Q: The target is Carrier domain-containing protein from Streptomyces.

Target sequence: MKDSETFDAVKGFIEENVLKGQGAVESDTPLLEWGILDSLSVARLGAFIEKRYGVVMPGDAPLAEKFHSLDSVVTFVGELRVAG

Starting minibinder: PNEEEGGVPTEEELDAYFFLMRMIRILRRKLEEEGTLSEDERENLEWHEESMAFIRRVSRLLRAQ

In silico complex, binder last:
């Protein structure tokens, strides 16, 4: 049931736009703890998600919880698409 | 050729800027209308305002070169 399209899209965005091709992320990479994502890059990723999937991110989303790993981001995208 | 760069943000930069503007406006309006934000909402607002302040600082510096 894995949403591999979303996984690949988010992974690619982070690797190309945040890491600038200087590294890779995997499903359990601690994006916030290791400083891969910061508040600005969360906003950039959030905007990418909204545009790519036609979803609206709620102001009350617990961002630290949802963006802590690649898996958590992918799960969050799925939640946004269902809530629709 | 050594042409000037900058001054025109990329589409991705604009998308992030407008995302931040929208989120800040939503949270500030809720605070005004309801008088409070949840802990998550306060944390989000702080993050978004920090990001926006950074964007404004960097953009000014890039244009000033």
């Amino acid at each position: 049931m894995k949403d591999s399209e979303t996984f690949d899209a988010v992974k690619g965005f982070i690797e190309e736009n945040v890491l600038k091709g200087q590294g890779a992320v995997e499903s359990d990479t601690p994006l916030l703890e290791w400083g891969i994502l910061d508040s600005l890059s969360v906003a950039r990723l959030g905007a990418f998600i909204e545009k790519r999937y036609g979803v609206v991110m709620p102001g009350d989303a617990p961002l630290a919880e949802k963006f802590h790993s690649l898996d958590s981001v992918v799960t969050f995208v799925g939640e946004l698409r269902v809530a629709g | 050729p050594n042409e000037e760069e900058g001054g025109v943000p990329t589409e991705e930069e604009l998308d992030a800027y407008f995302f931040l503007m929208r989120m800040i406006r939503i949270l500030r309006r809720k605070l005004e209308e309801e008088g409070t934000l949840s802990e998550d909402e306060r944390e989000n607002l702080e993050w978004h305002e920090e990001s926006m302040a950074f964007i404004r600082r960097v953009s000014r510096l890039l244009r000033a070169q």

A: Every structure and every effect on binding described here is computed, not measured.

Q: Trial 1 is A16E+W47M. Binder Ala16, in helix 1, rests against target Arg44; Trp47, in helix 2, covers target Leu32, Ser39, Val42, Leu63 and Ala64. Better, worse or a tie?

A: Far worse, by prediction, with no reliable bound structure. Crowding at position 16 or lost ring packing could be responsible.

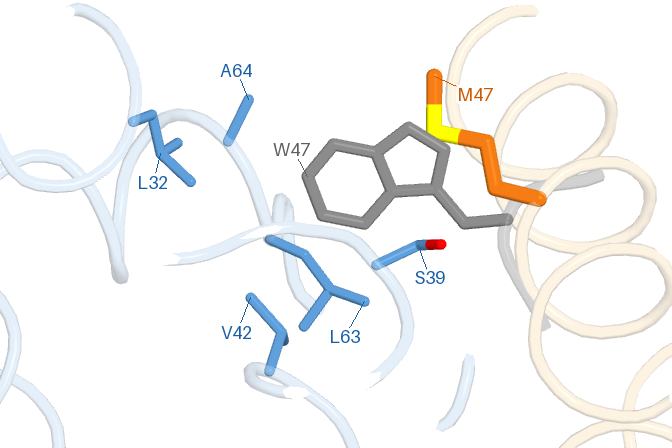
W47M overlaid on the starting pose, with the old side chain gray, the new one orange, and target Leu32, Ser39, Val42, Leu63 and Ala64 blue. These views use one predicted model apiece and draw its polar contacts as dashes; a bond that most other predictions lack is treated as absent in the text.

Q: Trial 2 is S51N. Ser51, in helix 2, hydrogen-bonds to target Ser39 and the backbone of Ser39 and Leu40, and touches Leu40. Is the mutation worth keeping?

A: Yes, predicted binding improves, making this the current lead. Asn51 retains those contacts and also presses against Ser39, probably thanks to its longer reach. Binder Glu50 gains a hydrogen bond to Ser39, while binder Ile55 leaves Leu40.

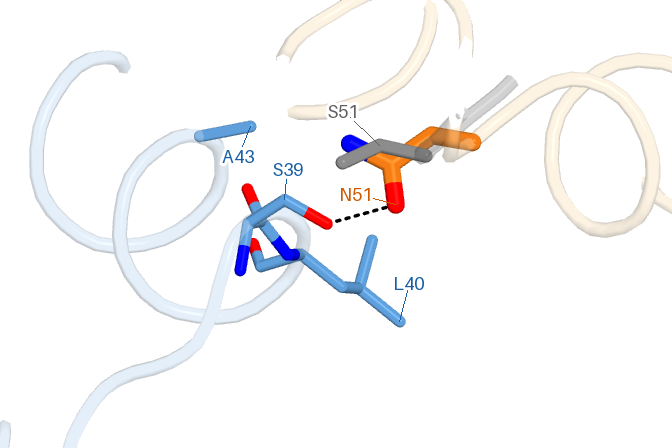
S51N beside target Ser39, Leu40 and Ala43.

Q: Trial 3 is E41Q+N51I. Binder Glu41 lies against the like-charged target Asp60, and Asn51 bonds to target Ser39 and Leu40. Does recognition improve?

A: No, modelled recognition worsens greatly, leaving the binder's placement uncertain. Isoleucine cannot make asparagine's side-chain hydrogen bonds, a plausible cause, though E41Q may contribute.

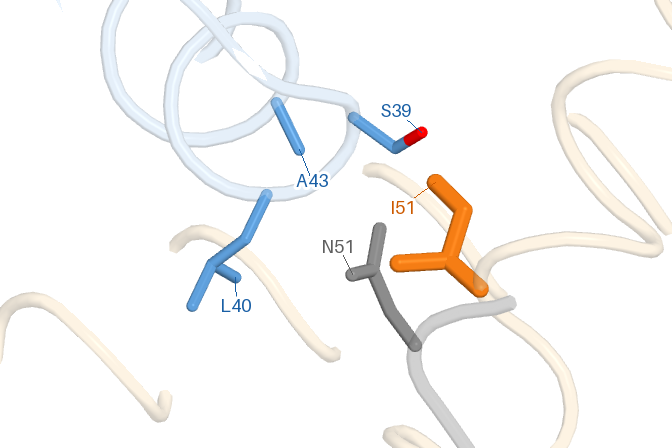
N51I with target Ser39, Leu40 and Ala43.

Q: Trial 4, A16Y+W47Y, replaces the alanine against target Arg44 and the tryptophan over target Leu32, Ser39, Val42 and Leu63. Is it predicted to bind more tightly than the current lead?

A: No, it is expected to bind far less tightly, and no dependable complex emerges. Tyrosine may be too large for position 16, but neither mutation is tested alone.

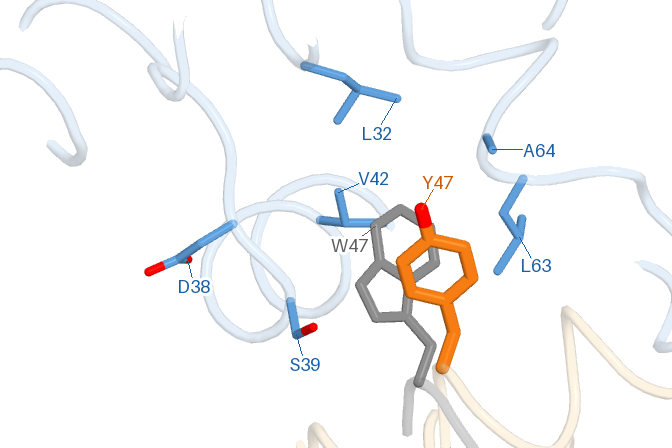
W47Y among target Leu32, Ser39, Val42 and Leu63.

Q: Trial 5 is A16Q+N51V, changing the binder's contacts with target Arg44 and with Ser39 and Leu40. How does it rate?

A: Much worse in the prediction, without a convincing docked arrangement. Glutamine adds bulk and valine removes a hydrogen-bonding group; either could hurt.

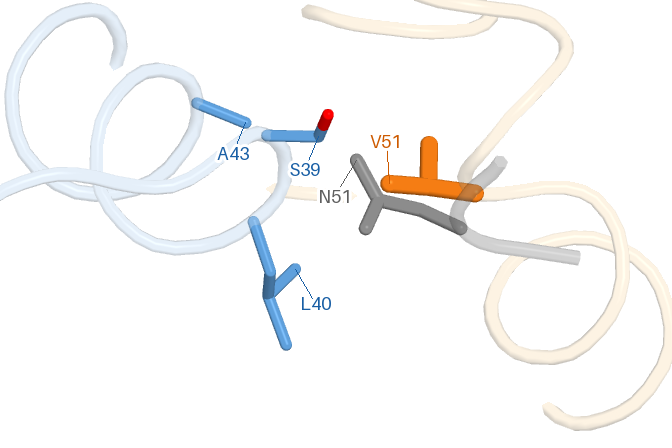
N51V near target Ser39, Leu40 and Ala43.

Q: Trial 6 is F19H+E50S. Phe19, in helix 1, lies across target Ala43, Gly46, Ala47, Glu50 and Met57. The binder's own Glu50 bonds to target Ser39. Is this pair worth adopting?

A: Not especially; computed binding barely changes, so the current lead stays. His19 hydrogen-bonds to target Glu50 and keeps the other packing, while Ser50 still bonds to Ser39. Both seem to preserve the old roles.

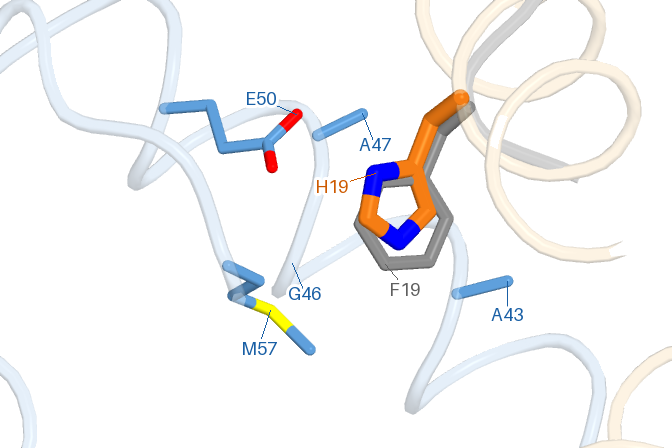
F19H against target Ala43, Gly46, Ala47, Glu50 and Met57.

Q: Trial 7 is E12K+E41D. Glu12, in helix 1, touches target Phe13 and forms a salt bridge with Arg44; binder Glu41 meets target Asp60. Is the target recognized better?

A: No, predicted recognition worsens. Lys12 trades those contacts for a hydrogen bond to target Asn17, and Asp41 only grazes Asp60. Losing the salt bridge may matter, although contacts also shift along the target's Met57 to Pro62 loop.

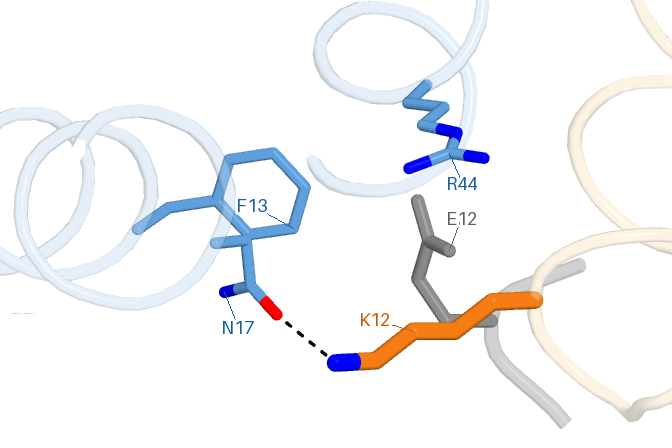
E12K with target Phe13, Asn17 and Arg44.

Q: Trial 8, E12W+E50N, replaces the binder glutamates that pair with target Arg44 and Ser39. Is modelled binding tighter?

A: No, it is predicted to be about as tight, and the current lead stands. Trp12 lies against Arg44, while Asn50 scarcely reaches Ser39. Aromatic packing on arginine may offset the missing salt bridge.

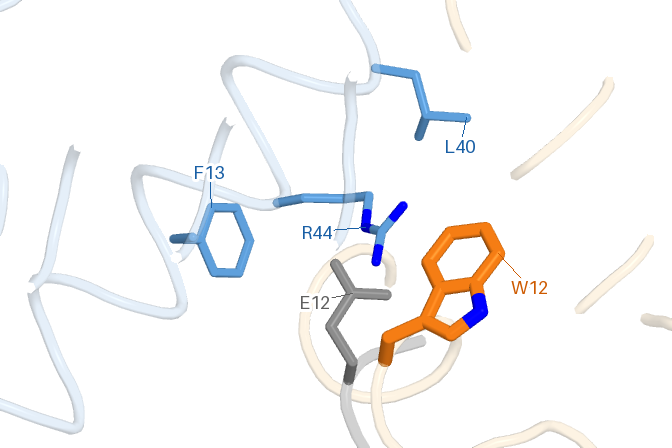
E12W beside target Phe13, Leu40 and Arg44.

Q: Trial 9 is E12F+D15Y. Binder Glu12 and Asp15 form salt bridges with target Arg44 and Lys51, respectively. Better, worse or level?

A: Far worse, as computed, with no trustworthy binding geometry. Removing both acids probably costs too much attraction to this positively charged stretch of helix.

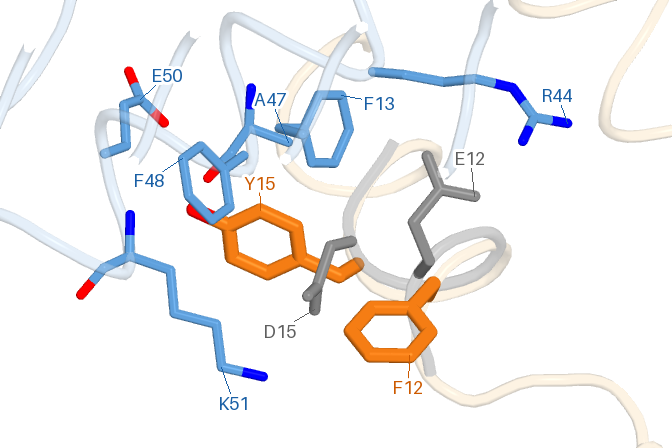
E12F+D15Y overlaid on the earlier pose, near target Phe13, Arg44, Phe48 and Lys51.

Q: Trial 10 is E13Y+A16E. Binder Glu13 just brushes target Arg44, where Ala16 rests. Would these be worth keeping?

A: No, predicted binding falls sharply, and the complex is uncertain. A16E recurs from trial 1, which suggests, without isolating it, that glutamate fits poorly despite the nearby positive charge.

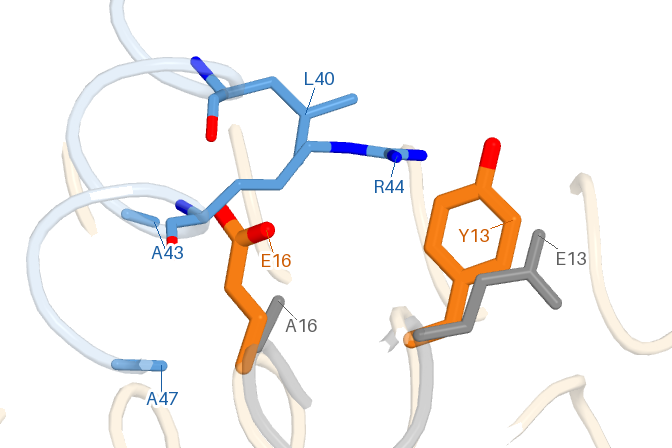
E13Y+A16E overlaid on the earlier pose, with target Leu40, Ala43, Arg44 and Ala47.

Q: Trial 11 is R22L+E50I. Binder Arg22 forms a salt bridge with target Glu50, and binder Glu50 bonds to target Ser39. Does recognition benefit?

A: No, it is predicted to suffer badly, with no clear placement. Serine and asparagine appear tolerable at binder position 50, so suspicion falls on losing Arg22, though isoleucine could also be at fault.

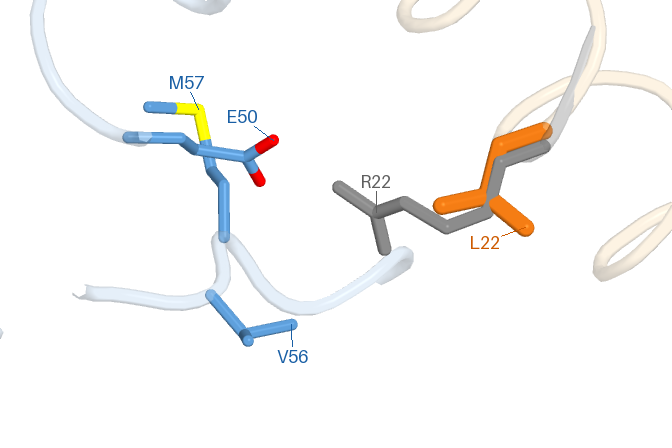
R22L overlaid on the earlier pose, near target Glu50, Val56 and Met57.

Q: Trial 12 is N51E alone, replacing the amide that bonds to target Ser39 and Leu40. Is a tighter hold expected?

A: No, the predicted hold is weaker. Glu51 keeps most contacts but loses the bond to the Ser39 backbone, and binder Glu50 loses its Ser39 bond too. Glutamate is longer and cannot donate hydrogen bonds, which may explain this.

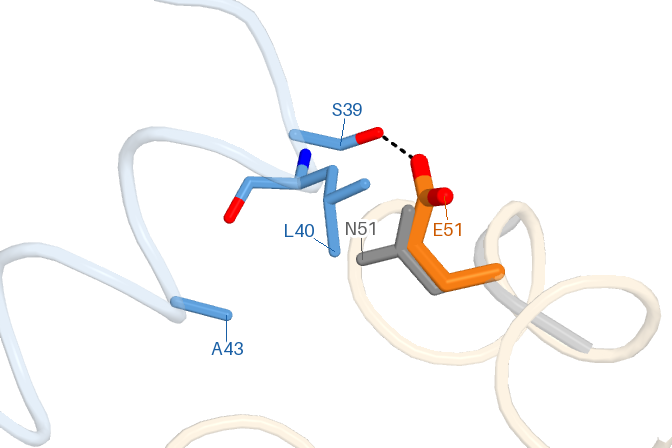
N51E beside target Ser39, Leu40 and Ala43.

Q: Trial 13 is H48I. His48, in helix 2, only skims target Leu63. What is the verdict?

A: Worse, by prediction. Ile48 makes no lasting target contact, Asn51 loses its bond to the target's Ser39 backbone, and binder Glu50 stops bonding to Ser39. His48 may therefore help position its neighbors.

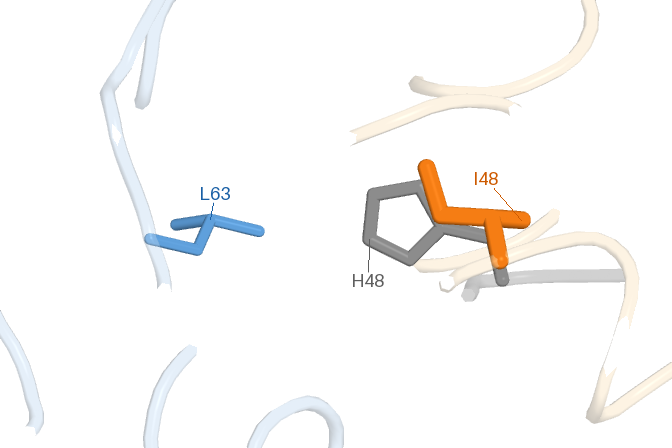
H48I near target Leu63.

Q: Trial 14 is D40N+W47L. Asp40, in helix 2, touches target Pro62; Trp47 covers target Leu32, Ser39, Val42 and Leu63. Should these be carried forward?

A: Yes, computed binding improves, and this becomes the current lead. Asn40 keeps Pro62, touches target Asp60 and hydrogen-bonds to its backbone. Leu47 retains only Ser39 and Val42. The new bond and reduced negative charge near Asp60 may help, but the mutations' contributions cannot be separated.

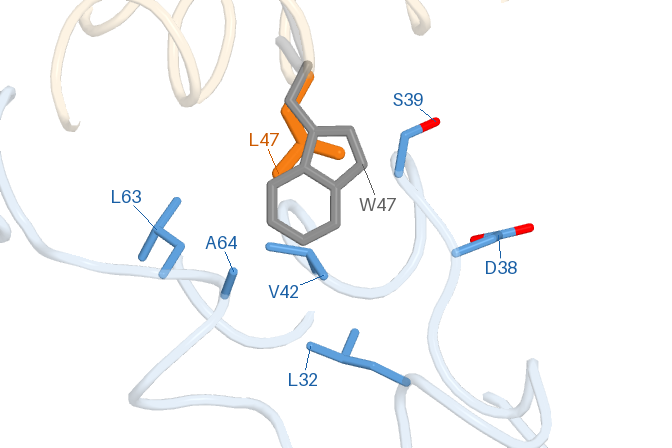
W47L among target Leu32, Ser39, Val42 and Leu63.

Q: Trial 15 is A16V alone, at the alanine against target Arg44. Does it improve recognition?

A: No, modelled recognition is far poorer. Val16 still touches Arg44, but binder Asn40 loses target Asp60, and Leu47 loses target Val42. The branched side chain may shift how the whole binder sits.

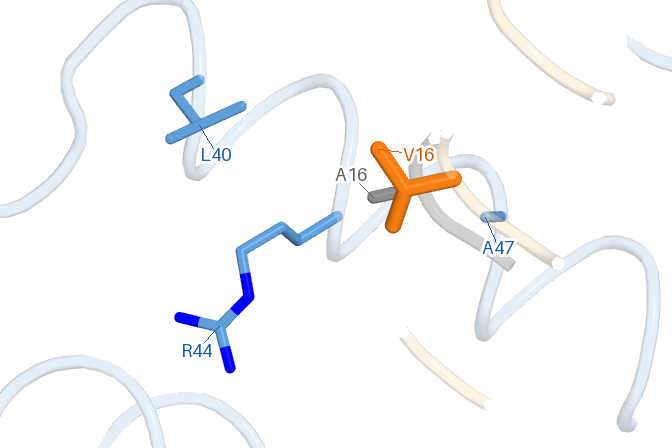
A16V with target Leu40, Arg44 and Ala47.

Q: Trial 16 is N2P+A16V. Binder Asn2 sits in a loop without stable target contact, and Ala16 meets target Arg44. Is predicted binding tighter than the current lead's?

A: No, it is computed to be weaker. Pro2 finds no steady partner, Val16 stays on Arg44, and packing on target Asp60 and Val42 is again reduced. The contacts do not clearly explain the smaller decline than with A16V alone.

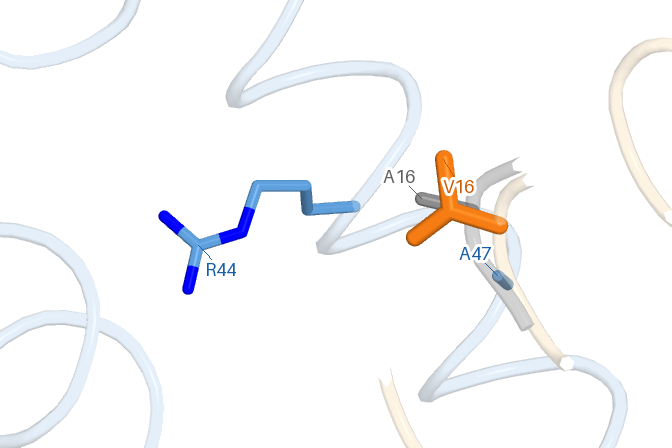
A16V beside target Arg44 and Ala47.

Q: Trial 17 is A16V+E43A. Ala16 touches target Arg44, while Glu43, in helix 2, has no consistent target partner. Better, worse or a tie?

A: Far worse in the model. Val16 remains against Arg44 and the new alanine makes no steady contact. The packing losses at target Asp60 and Val42 recur, and binder Leu20 leaves target Ala43. Valine is the likely cause, given its effect alone.

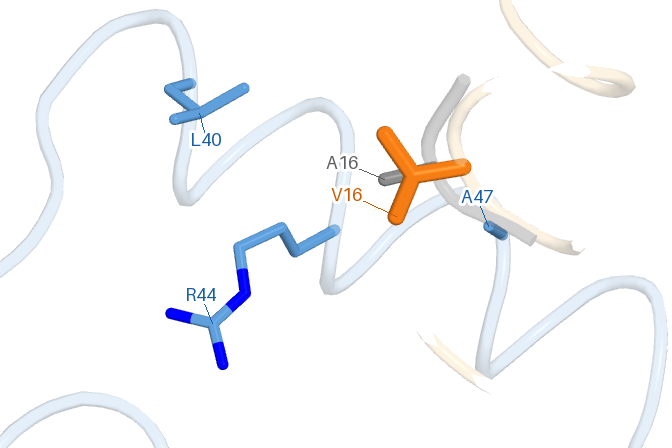
A16V near target Leu40, Arg44 and Ala47.

Q: Which design is best overall?

A: The trial 14 design, carrying D40N+W47L+S51N. It has a confidently modelled interface and is predicted to bind far better than the start.

Final sequence: PNEEEGGVPTEEELDAYFFLMRMIRILRRKLEEEGTLSENERENLELHEENMAFIRRVSRLLRAQ

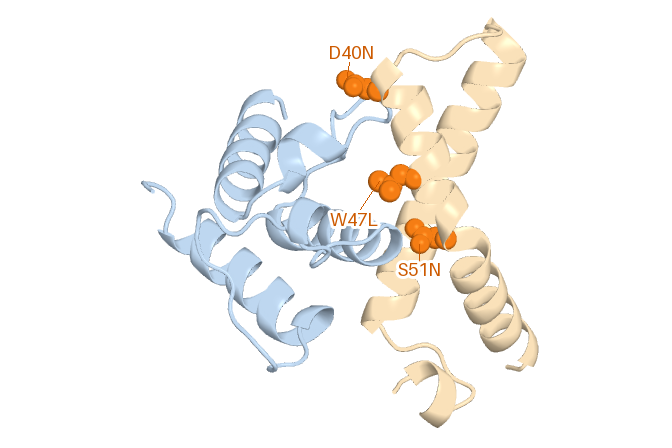
The final complex, with the target pale blue, the binder pale orange and the D40N+W47L+S51N side chains as orange spheres.

Q: What does this target want from a binder?

A: On helix 1, the predictions favor complementary charges: Glu11 and Asp15 for target Lys51, Glu12 for target Arg44, and Arg22 for target Glu50. Tryptophan also appears tolerable at 12. Among these sit a small alanine at 16 and a flat ring, phenylalanine or histidine, at 19.

On helix 2, they favor neutral amides that reach the target's backbone: Asn40 for Asp60, Asn44 for Gly59 and Ala61, and Asn51 for Ser39 and Leu40. Leu47, favored together with Asn40, supplies hydrophobic contact with target Val42, as Phe54 does with target Leu40.

The predictions argue against enlarging Ala16, making position 51 acidic or replacing His48 with isoleucine. Paired mutations also caution against hydrophobic residues at 51, lysine at 12, losing Arg22, or removing the acids at 12 and 15 together.